Designing a nanobody against the endonuclease PdeM

The starting design is a 118-residue nanobody with no well-defined position on its target, the ligase-associated DNA damage response endonuclease PdeM from the Bacteroidota/Chlorobiota group. All structures and outcomes here are computed predictions, judged at the interface, rather than measurements.

Target sequence: MINDLPQIKIKDSTFIALPQKAFFWVEEFTLLLSDIHFGKTATFRAAGIAIPEGSTTDDLKRLSDAVELTNAKKIIFLGDLIHHRTGKTRLITEQLKNWIEKRPDKEFILITGNHDKSSDGISEIPQIKVVDELIIRNKFLLRHHPESQKGFFVICGHLHPAVRLRGTGHDSLRLACTHFSKNMAVLQAFGSFTGTSIIRPEPGDTVFMAHDGEVFSIKY

Starting nanobody: QVQLQESGGGLVQAGGSLRLSCAASAAIDDFDMVGWYRQAPGKERAAAAAALGDGSTYAADSVKGRFTISRDNAKNTVYLQMNSLKPEDTAVYYCAAMEPHSVPPDYWGQGTQVTVSS

Modelled complex:
Amino acid sequence: MINDLPQIKIKDSTFIALPQKAFFWVEEFTLLLSDIHFGKTATFRAAGIAIPEGSTTDDLKRLSDAVELTNAKKIIFLGDLIHHRTGKTRLITEQLKNWIEKRPDKEFILITGNHDKSSDGISEIPQIKVVDELIIRNKFLLRHHPESQKGFFVICGHLHPAVRLRGTGHDSLRLACTHFSKNMAVLQAFGSFTGTSIIRPEPGDTVFMAHDGEVFSIKY
Amino acid sequence: QVQLQESGGGLVQAGGSLRLSCAASAAIDDFDMVGWYRQAPGKERAAAAAALGDGSTYAADSVKGRFTISRDNAKNTVYLQMNSLKPEDTAVYYCAAMEPHSVPPDYWGQGTQVTVSS
Repeated sequence: MINDLPQIKIKDSTFIALPQKAFFWVEEFTLLLSDIHFGKTATFRAAGIAIPEGSTTDDLKRLSDAVELTNAKKIIFLGDLIHHRTGKTRLITEQLKNWIEKRPDKEFILITGNHDKSSDGISEIPQIKVVDELIIRNKFLLRHHPESQKGFFVICGHLHPAVRLRGTGHDSLRLACTHFSKNMAVLQAFGSFTGTSIIRPEPGDTVFMAHDGEVFSIKY
Repeated sequence: QVQLQESGGGLVQAGGSLRLSCAASAAIDDFDMVGWYRQAPGKERAAAAAALGDGSTYAADSVKGRFTISRDNAKNTVYLQMNSLKPEDTAVYYCAAMEPHSVPPDYWGQGTQVTVSS
């Protein structure tokens, strides 16, 4: 089942694209995801927009499904885990804390962006190890922002990438995607209700699109 | 640094229709939300309708079924089609946009007056 999903090999590592909008790093037994923005529903309500109930629960269920599918031992959030700026984050923080506490055998790491450093909600979940960036296998640099670094393949988030695809006839479709270039992977945003930025892949690039429970890839 | 410019306001009789436009200086799909707020005389500004980043839409109960939000991505423009207008729809209508990672809306237009006469 997982072996049927699209994947890519970078250096000596294999990354499997998941329909849950995450990647599984096989050799590290690690689930990678970015830009969840737990609590965005409260943000919309503060702006006067009543979003349907259950969006946080739906995101946690999707995360649970990814963990169960992969049996990952480590979960790495590439920044923007909790959407701060609302006074109503306590319930969201407790939901996440409870979800983590049910998984004591798993390791949780947050790679910070500037937003996460100012979030009090993260400090209430001591089970999450918070770091600025992380070097794994001396070859991969995990950070939030898409900044290249000589000697590393960078894995990051932040941009919320999307690609425009031409369908049959004159139709076109904008799909959120993960973008693998020569020296960098920018992950698809995990969270719901996010805006995106159009990317223009270059020859040699690969994009992965998790959409409606399916995963597609395009090699350029 | 995004600029929003409303147009299409005016005077209309009850039961009539009006279409508002909001031209943005950036791609509409770059935002978590682009939508319309309105402020009636003596009232607080309130959301009327919005297009969300995942393609879904929101409409306040008072306008649901009468107002339809749409977009033209080639023109970076969001439209509000207002049908079956009532005197209580009289307000200044503001276009607003919200970037990812942000609350409240980051950008606002100058507003366009809609007046519905009986």

Residues are numbered sequentially along each chain, not by an antibody scheme. Edits are always to the nanobody, and each design is built on and compared with the best so far, the incumbent.

1. What happens with Asp32→Trp in CDR1 plus Pro100→Gln and Val103→Ser in CDR3, where no contacts can yet be assigned? The design is predicted to bind worse, and the start remains the incumbent. The nanobody still has no settled position, so contacts cannot explain the result.

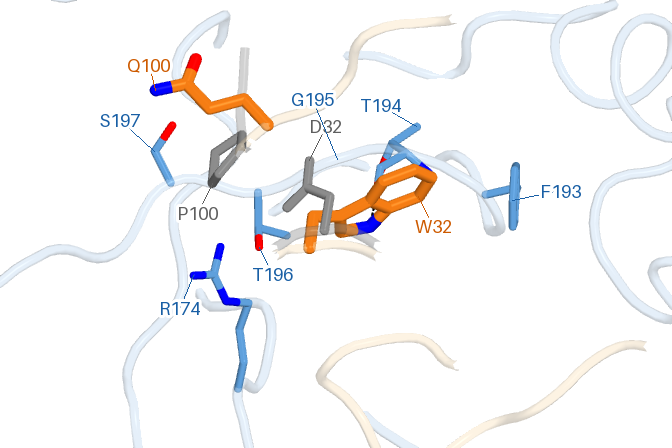
Asp32→Trp and Pro100→Gln near target Arg174 and Phe193 to Ser197, with the old binder laid onto the new pose, old side chains gray, new ones orange and target residues blue. Dashes in these pictures mark polar contacts in a single prediction; the text counts only contacts that most of the models share.

2. How do Leu52→Val and Gly53→Lys fare in CDR2, which likewise has no dependable contacts? This design is expected to be a weaker binder and is dropped. Its placement stays uncertain, leaving it unclear whether the shorter hydrophobe or the long, charged lysine is responsible.

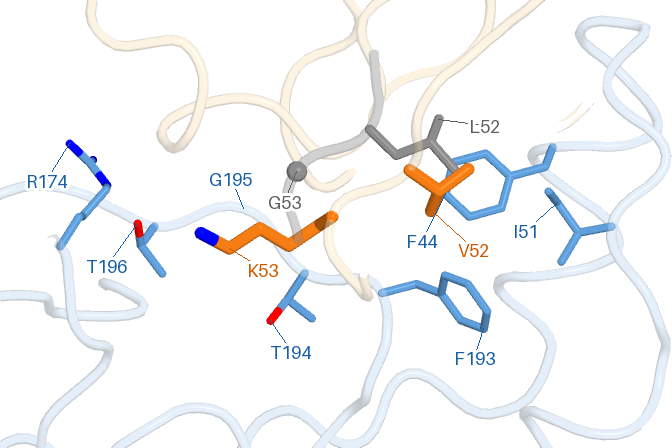
Leu52→Val and Gly53→Lys, with target Phe44, Ile51 and Phe193.

3. What comes of Asp29→Glu in CDR1 and Val103→Asp in CDR3, again with no known partners? The design is predicted to bind better and becomes the incumbent. A definite pose emerges: Glu29 forms a salt bridge with target Arg174 and a backbone-to-backbone hydrogen bond with target Thr196. Asp103 lies against target Thr43, hydrogen-bonds to His83 and pairs with Arg85. Matching acids to arginines plausibly anchors both loops, though neither edit can be credited alone.

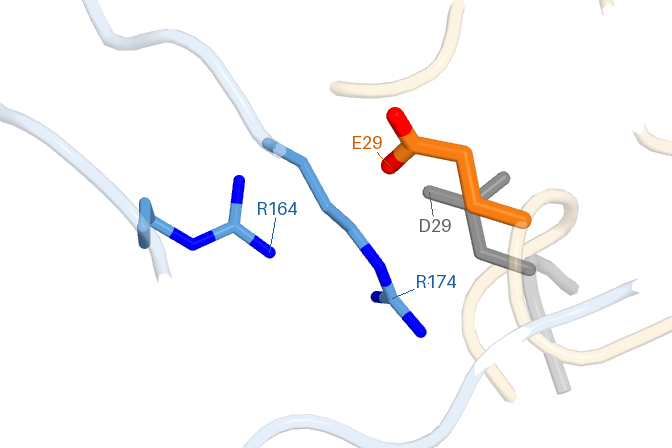
Asp29→Glu, with target Arg164 and Arg174.

4. Binder Gly53 grazes the target loop from Phe193 to Gly195, and Asp54 rests on that Phe193. What follows from Gly53→Phe and Asp54→Tyr? By the model, the design is far less likely to bind, and it is discarded. The defined pose disappears, perhaps because neighbouring aromatic rings need more room than this loop leaves.

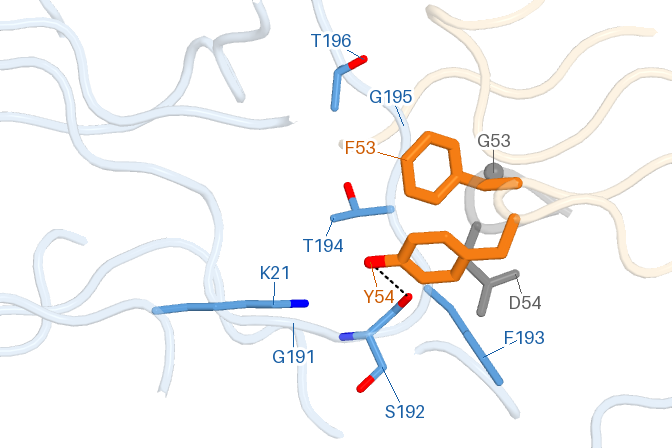
Gly53→Phe and Asp54→Tyr, with target residues Gly191 to Thr196.

5. In CDR3, His101 hydrogen-bonds to target Asp80 and to the backbone of target His158, on which it also leans, while the backbone of Ser102 bonds to target His83. What do His101→Arg and Ser102→Asn do? They are predicted to be tolerated, with no clear gain, so the incumbent stays. Arg101 lies against target His37, and Asn102 only brushes target Thr43. The earlier hydrogen bonds vanish at little apparent cost, suggesting they are not essential.

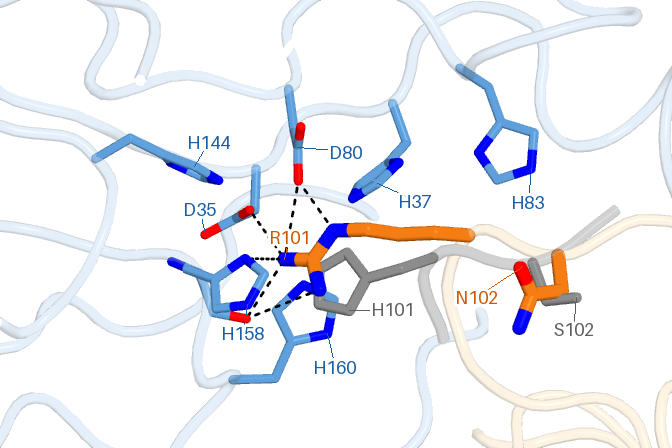
His101→Arg and Ser102→Asn, with target His37, Asp80, His83 and His158.

6. Binder Asp30 has a salt bridge with target Arg174, Ser102 has its backbone bond to target His83, and Pro104 skims target Arg85. How does a design with Asp30→Ser, Ser102→Ala and Pro104→Glu compare? It is expected to be a stronger binder and takes over as incumbent. Ser30 makes only glancing contact around Arg174, and Glu104 finds no lasting partner. Ala102 keeps the His83 bond, which needs no side chain, while Asp103 comes away from target Thr43. These contacts do not explain the gain.

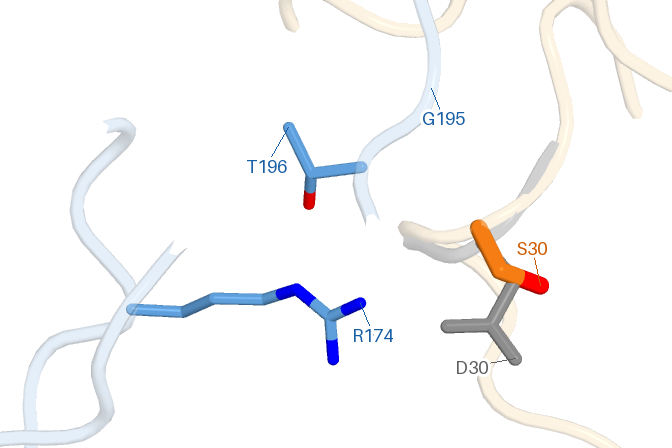
Asp30→Ser, with target Arg174, Gly195 and Thr196.

7. What about Phe31→Thr and Leu52→Gly, where the phenylalanine just reaches target Gly195 and the leucine nestles against target Phe44, Ile51 and Phe193? The pair is predicted to be severely damaging and is not kept. The nanobody loses its defined position. Glycine would leave that hydrophobic patch uncovered, a likely cause, though Phe31 may also have been supporting CDR1.

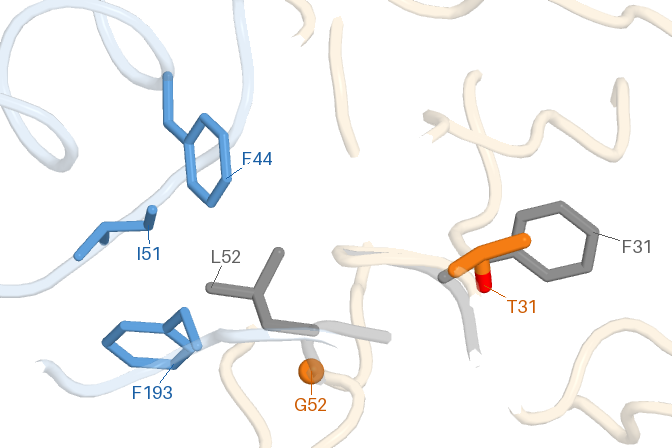
Leu52→Gly and Phe31→Thr, with target Phe44, Ile51 and Phe193.

8. Binder Ala50 sits against target Ile49, and Asp103 engages target His83 and Arg85. Where do Ala50→Tyr and Asp103→Leu lead? The design is predicted to bind far worse, leaving the incumbent in place. Tyr50 contacts target Ile49 and Ala50 and bonds to the latter's backbone, but binder Tyr58 shifts off both and onto target Pro52. Leu103 trades the polar links for contact with target Thr43. The new tyrosine may be crowding out Tyr58, and leucine may suit its polar surroundings poorly.

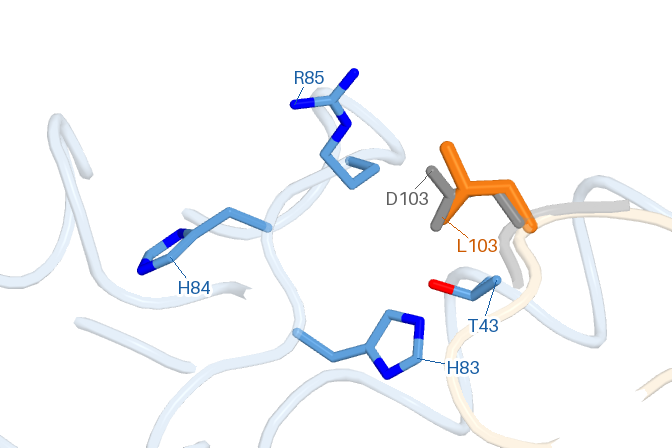
Asp103→Leu, with target Thr43, His83, His84 and Arg85.

9. How does the interface respond to Met33→Phe and Gly53→Ala, given that the methionine touches target Ile49 and the glycine lightly meets target Phe193 to Gly195? The edits are predicted to be advantageous and are carried forward. Phe33 spreads across target Phe44, Ala47 and Ile49, Ala53 settles on target Phe193 and Thr194, and binder Met98 reaches target Thr43. Fuller hydrophobic packing seems to outweigh the loss of Glu29's salt bridge.

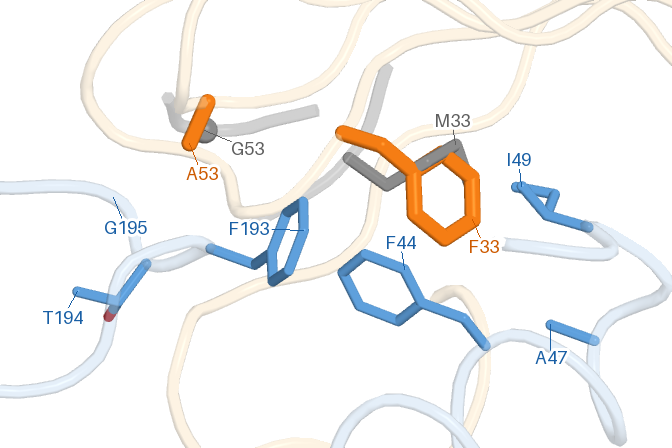
Met33→Phe and Gly53→Ala, with target Phe44, Ala47, Ile49, Phe193 and Thr194.

10. Binder Glu29 contacts target Arg174 and Thr196, Ser30 lies loosely beside them, and Asp103 still holds target His83 and Arg85. What is the effect of Glu29→Asp, Ser30→Asp and Asp103→Gly? The design is expected to bind about equally well and is not adopted. Asp29 keeps the same contacts and Asp30 regains its salt bridge to Arg174, but Gly103 gives up the polar links, and binder Asp32 packs less against target Lys40. Gains and losses may cancel, or these salt bridges may matter little.

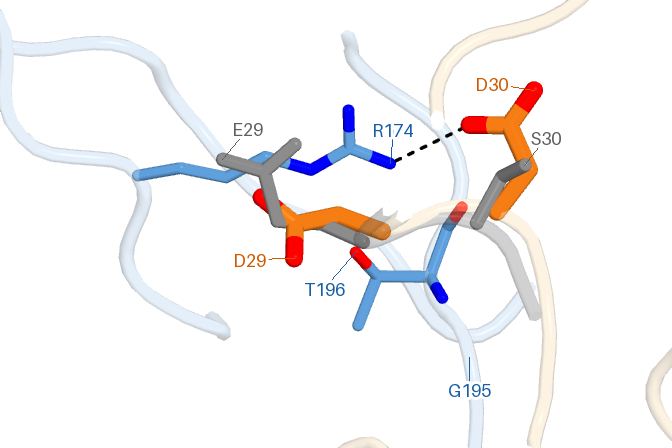
Glu29→Asp and Ser30→Asp, with target Arg174, Gly195 and Thr196.

11. Binder Asp32 forms a salt bridge with target Lys40, lies against Phe44 and bonds to the backbone of Gly195, while Glu29 remains at target Arg174 and Thr196. What do Glu29→Trp and Asp32→Thr bring? The model makes this design much less likely to bind, and it is set aside. No reliable pose remains. Removing both acids from a surface bearing lysine and arginine is a plausible reason, as is tryptophan's bulk.

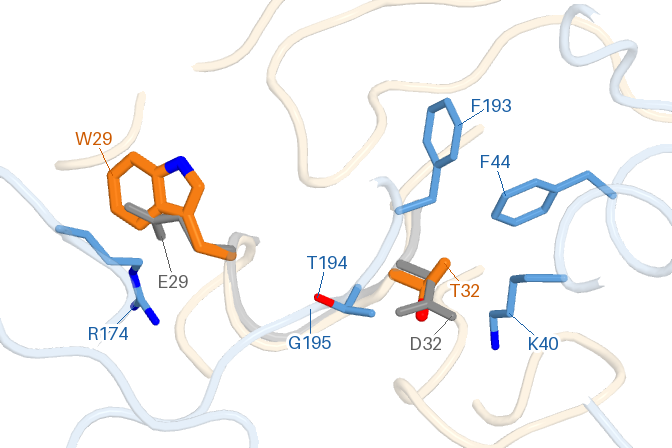
Asp32→Thr and Glu29→Trp, with target Lys40, Phe44, Arg174 and Gly195.

12. In CDR2, Asp54 rests on target Phe193, and Tyr58 covers target Ile49 and Ala50 while bonding to the backbone of target Gly48. How do Asp54→Gly and Tyr58→Trp turn out? The design is predicted to bind better and is the new incumbent. Gly54 has no persistent contact. Trp58 covers the same residues but bonds to the backbone of target Ala50, and binder Phe33 slips off target Ala47. The broader ring may fit this loop more fully, and removing a charge beside Phe193 could also help.

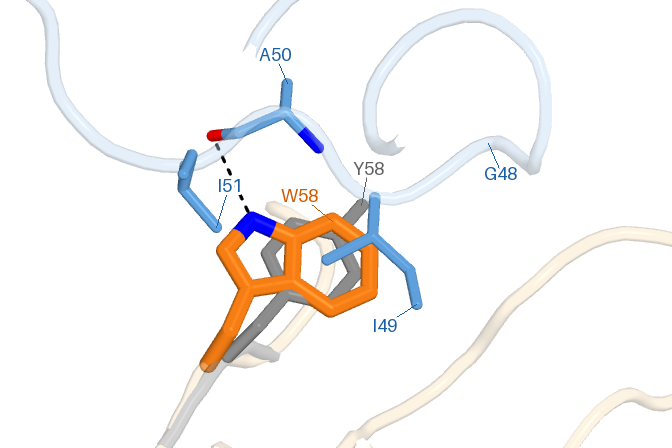
Tyr58→Trp, with target Gly48, Ile49, Ala50 and Ile51.

13. What results from Ser30→Thr and Ala53→Glu, with the serine grazing target Arg174, Gly195 and Thr196 and the alanine seated on target Phe193 and Thr194? A weaker binder is expected, so the incumbent stands. Both new residues keep those partners. In CDR3, Pro100 reaches target His160, and His101 gains target His37 but loses its bond to the His158 backbone. A long, charged side chain against Phe193 is a likely liability, consistent with the earlier lysine design.

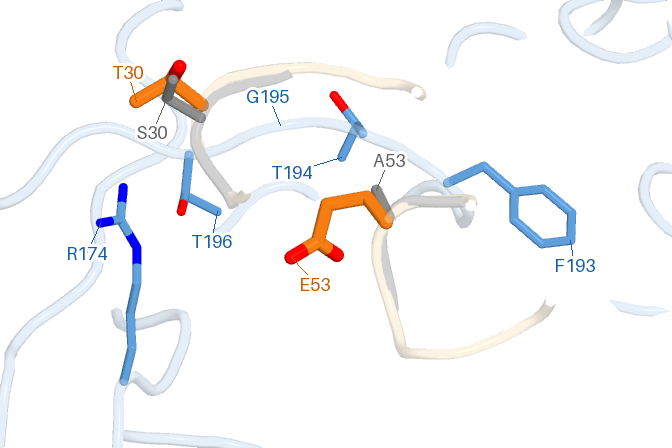
Ala53→Glu and Ser30→Thr, with target Arg174 and Phe193 to Thr196.

14. Binder Phe31 has slight contact with target Gly195, and Phe33 lies on target Phe44 and Ile49. What happens under Phe31→Leu and Phe33→Ile? The edits are predicted to be damaging, and both phenylalanines stay. The replacements touch the same residues and binder Pro105 meets target Ala47, while His101 again loses its bond to the target His158 backbone. The contacts explain little, but smaller aliphatic side chains may fill the space less well than rings.

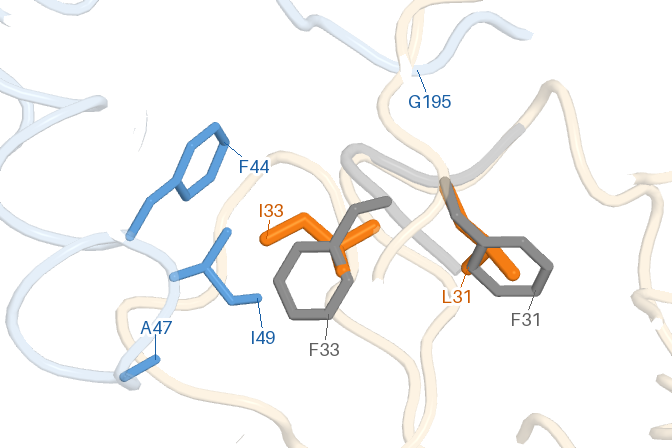
Phe33→Ile and Phe31→Leu, with target Phe44, Ala47, Ile49 and Gly195.

15. Binder Leu52 now rests on target Ile51 and Phe193, while Asp106 in CDR3 has no regular partner. How do Leu52→Ile and Asp106→Asn fare? By the model, the design is more likely to bind, and it replaces the incumbent. Ile52 lies against target Phe44 and Phe193, and Asn106 stays unengaged. Binder Asp32 gains a hydrogen bond to target Thr194, and Phe33 and Pro105 both reach target Ala47. Isoleucine's shape may seat the loops more snugly, though an indirect effect of Asn106 is possible.

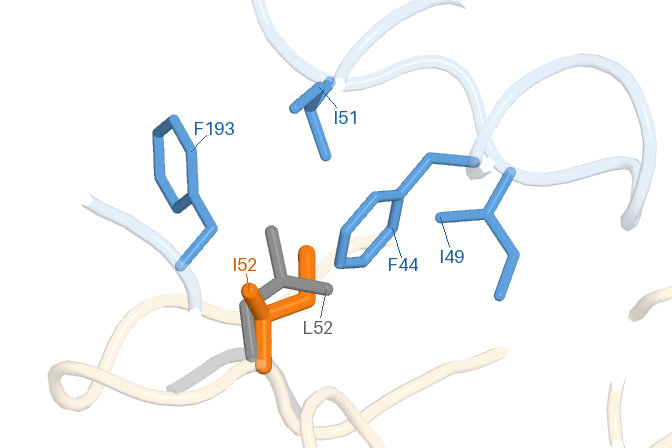
Leu52→Ile, with target Phe44, Ile49, Ile51 and Phe193.

Design 15 is the best overall, with a confidently modelled interface and far better predicted binding than the start. It carries Asp29→Glu, Asp30→Ser, Met33→Phe, Leu52→Ile, Gly53→Ala, Asp54→Gly, Tyr58→Trp, Ser102→Ala, Val103→Asp, Pro104→Glu and Asp106→Asn.

Final nanobody: QVQLQESGGGLVQAGGSLRLSCAASAAIESFDFVGWYRQAPGKERAAAAAAIAGGSTWAADSVKGRFTISRDNAKNTVYLQMNSLKPEDTAVYYCAAMEPHADEPNYWGQGTQVTVSS

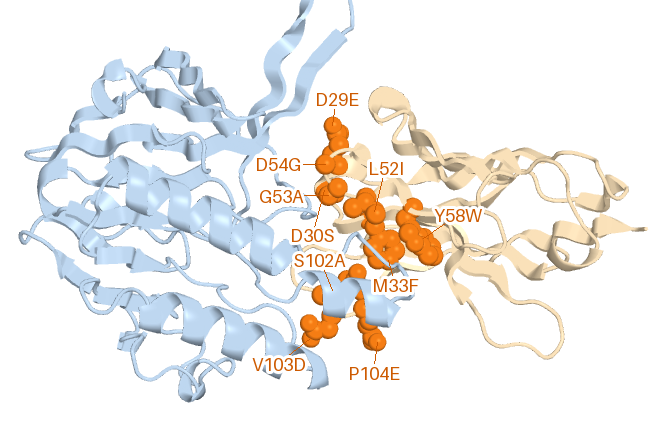
The whole final complex, with the target pale blue, the binder pale orange and side chains that differ from the start as orange spheres.

What does this target want from a binder? Since edits always came in groups, each preference is an inference. The predictions favor hydrophobic cover for target Phe44, Ile49 and Phe193: an aromatic ring at binder position 33, isoleucine or leucine at 52, a small alanine at 53, and tryptophan at 58 along target Gly48 to Ala50. They also favor acids in CDR1, with Asp32 facing target Lys40 and Glu29 facing target Arg174, a salt bridge that is back in the final model.

CDR3 looks more adaptable. Its His101 and Ala102 hydrogen-bond to target His158 and His83, yet a design lacking those bonds is predicted to be tolerated, and Asp103 ends up simply resting on target His84.

The predictions argue against shrinking position 52, placing bulky or charged side chains at 53, removing the rings at 31 and 33 together, combining tyrosine at 50 with leucine at 103, and giving up the acids at 29 and 32.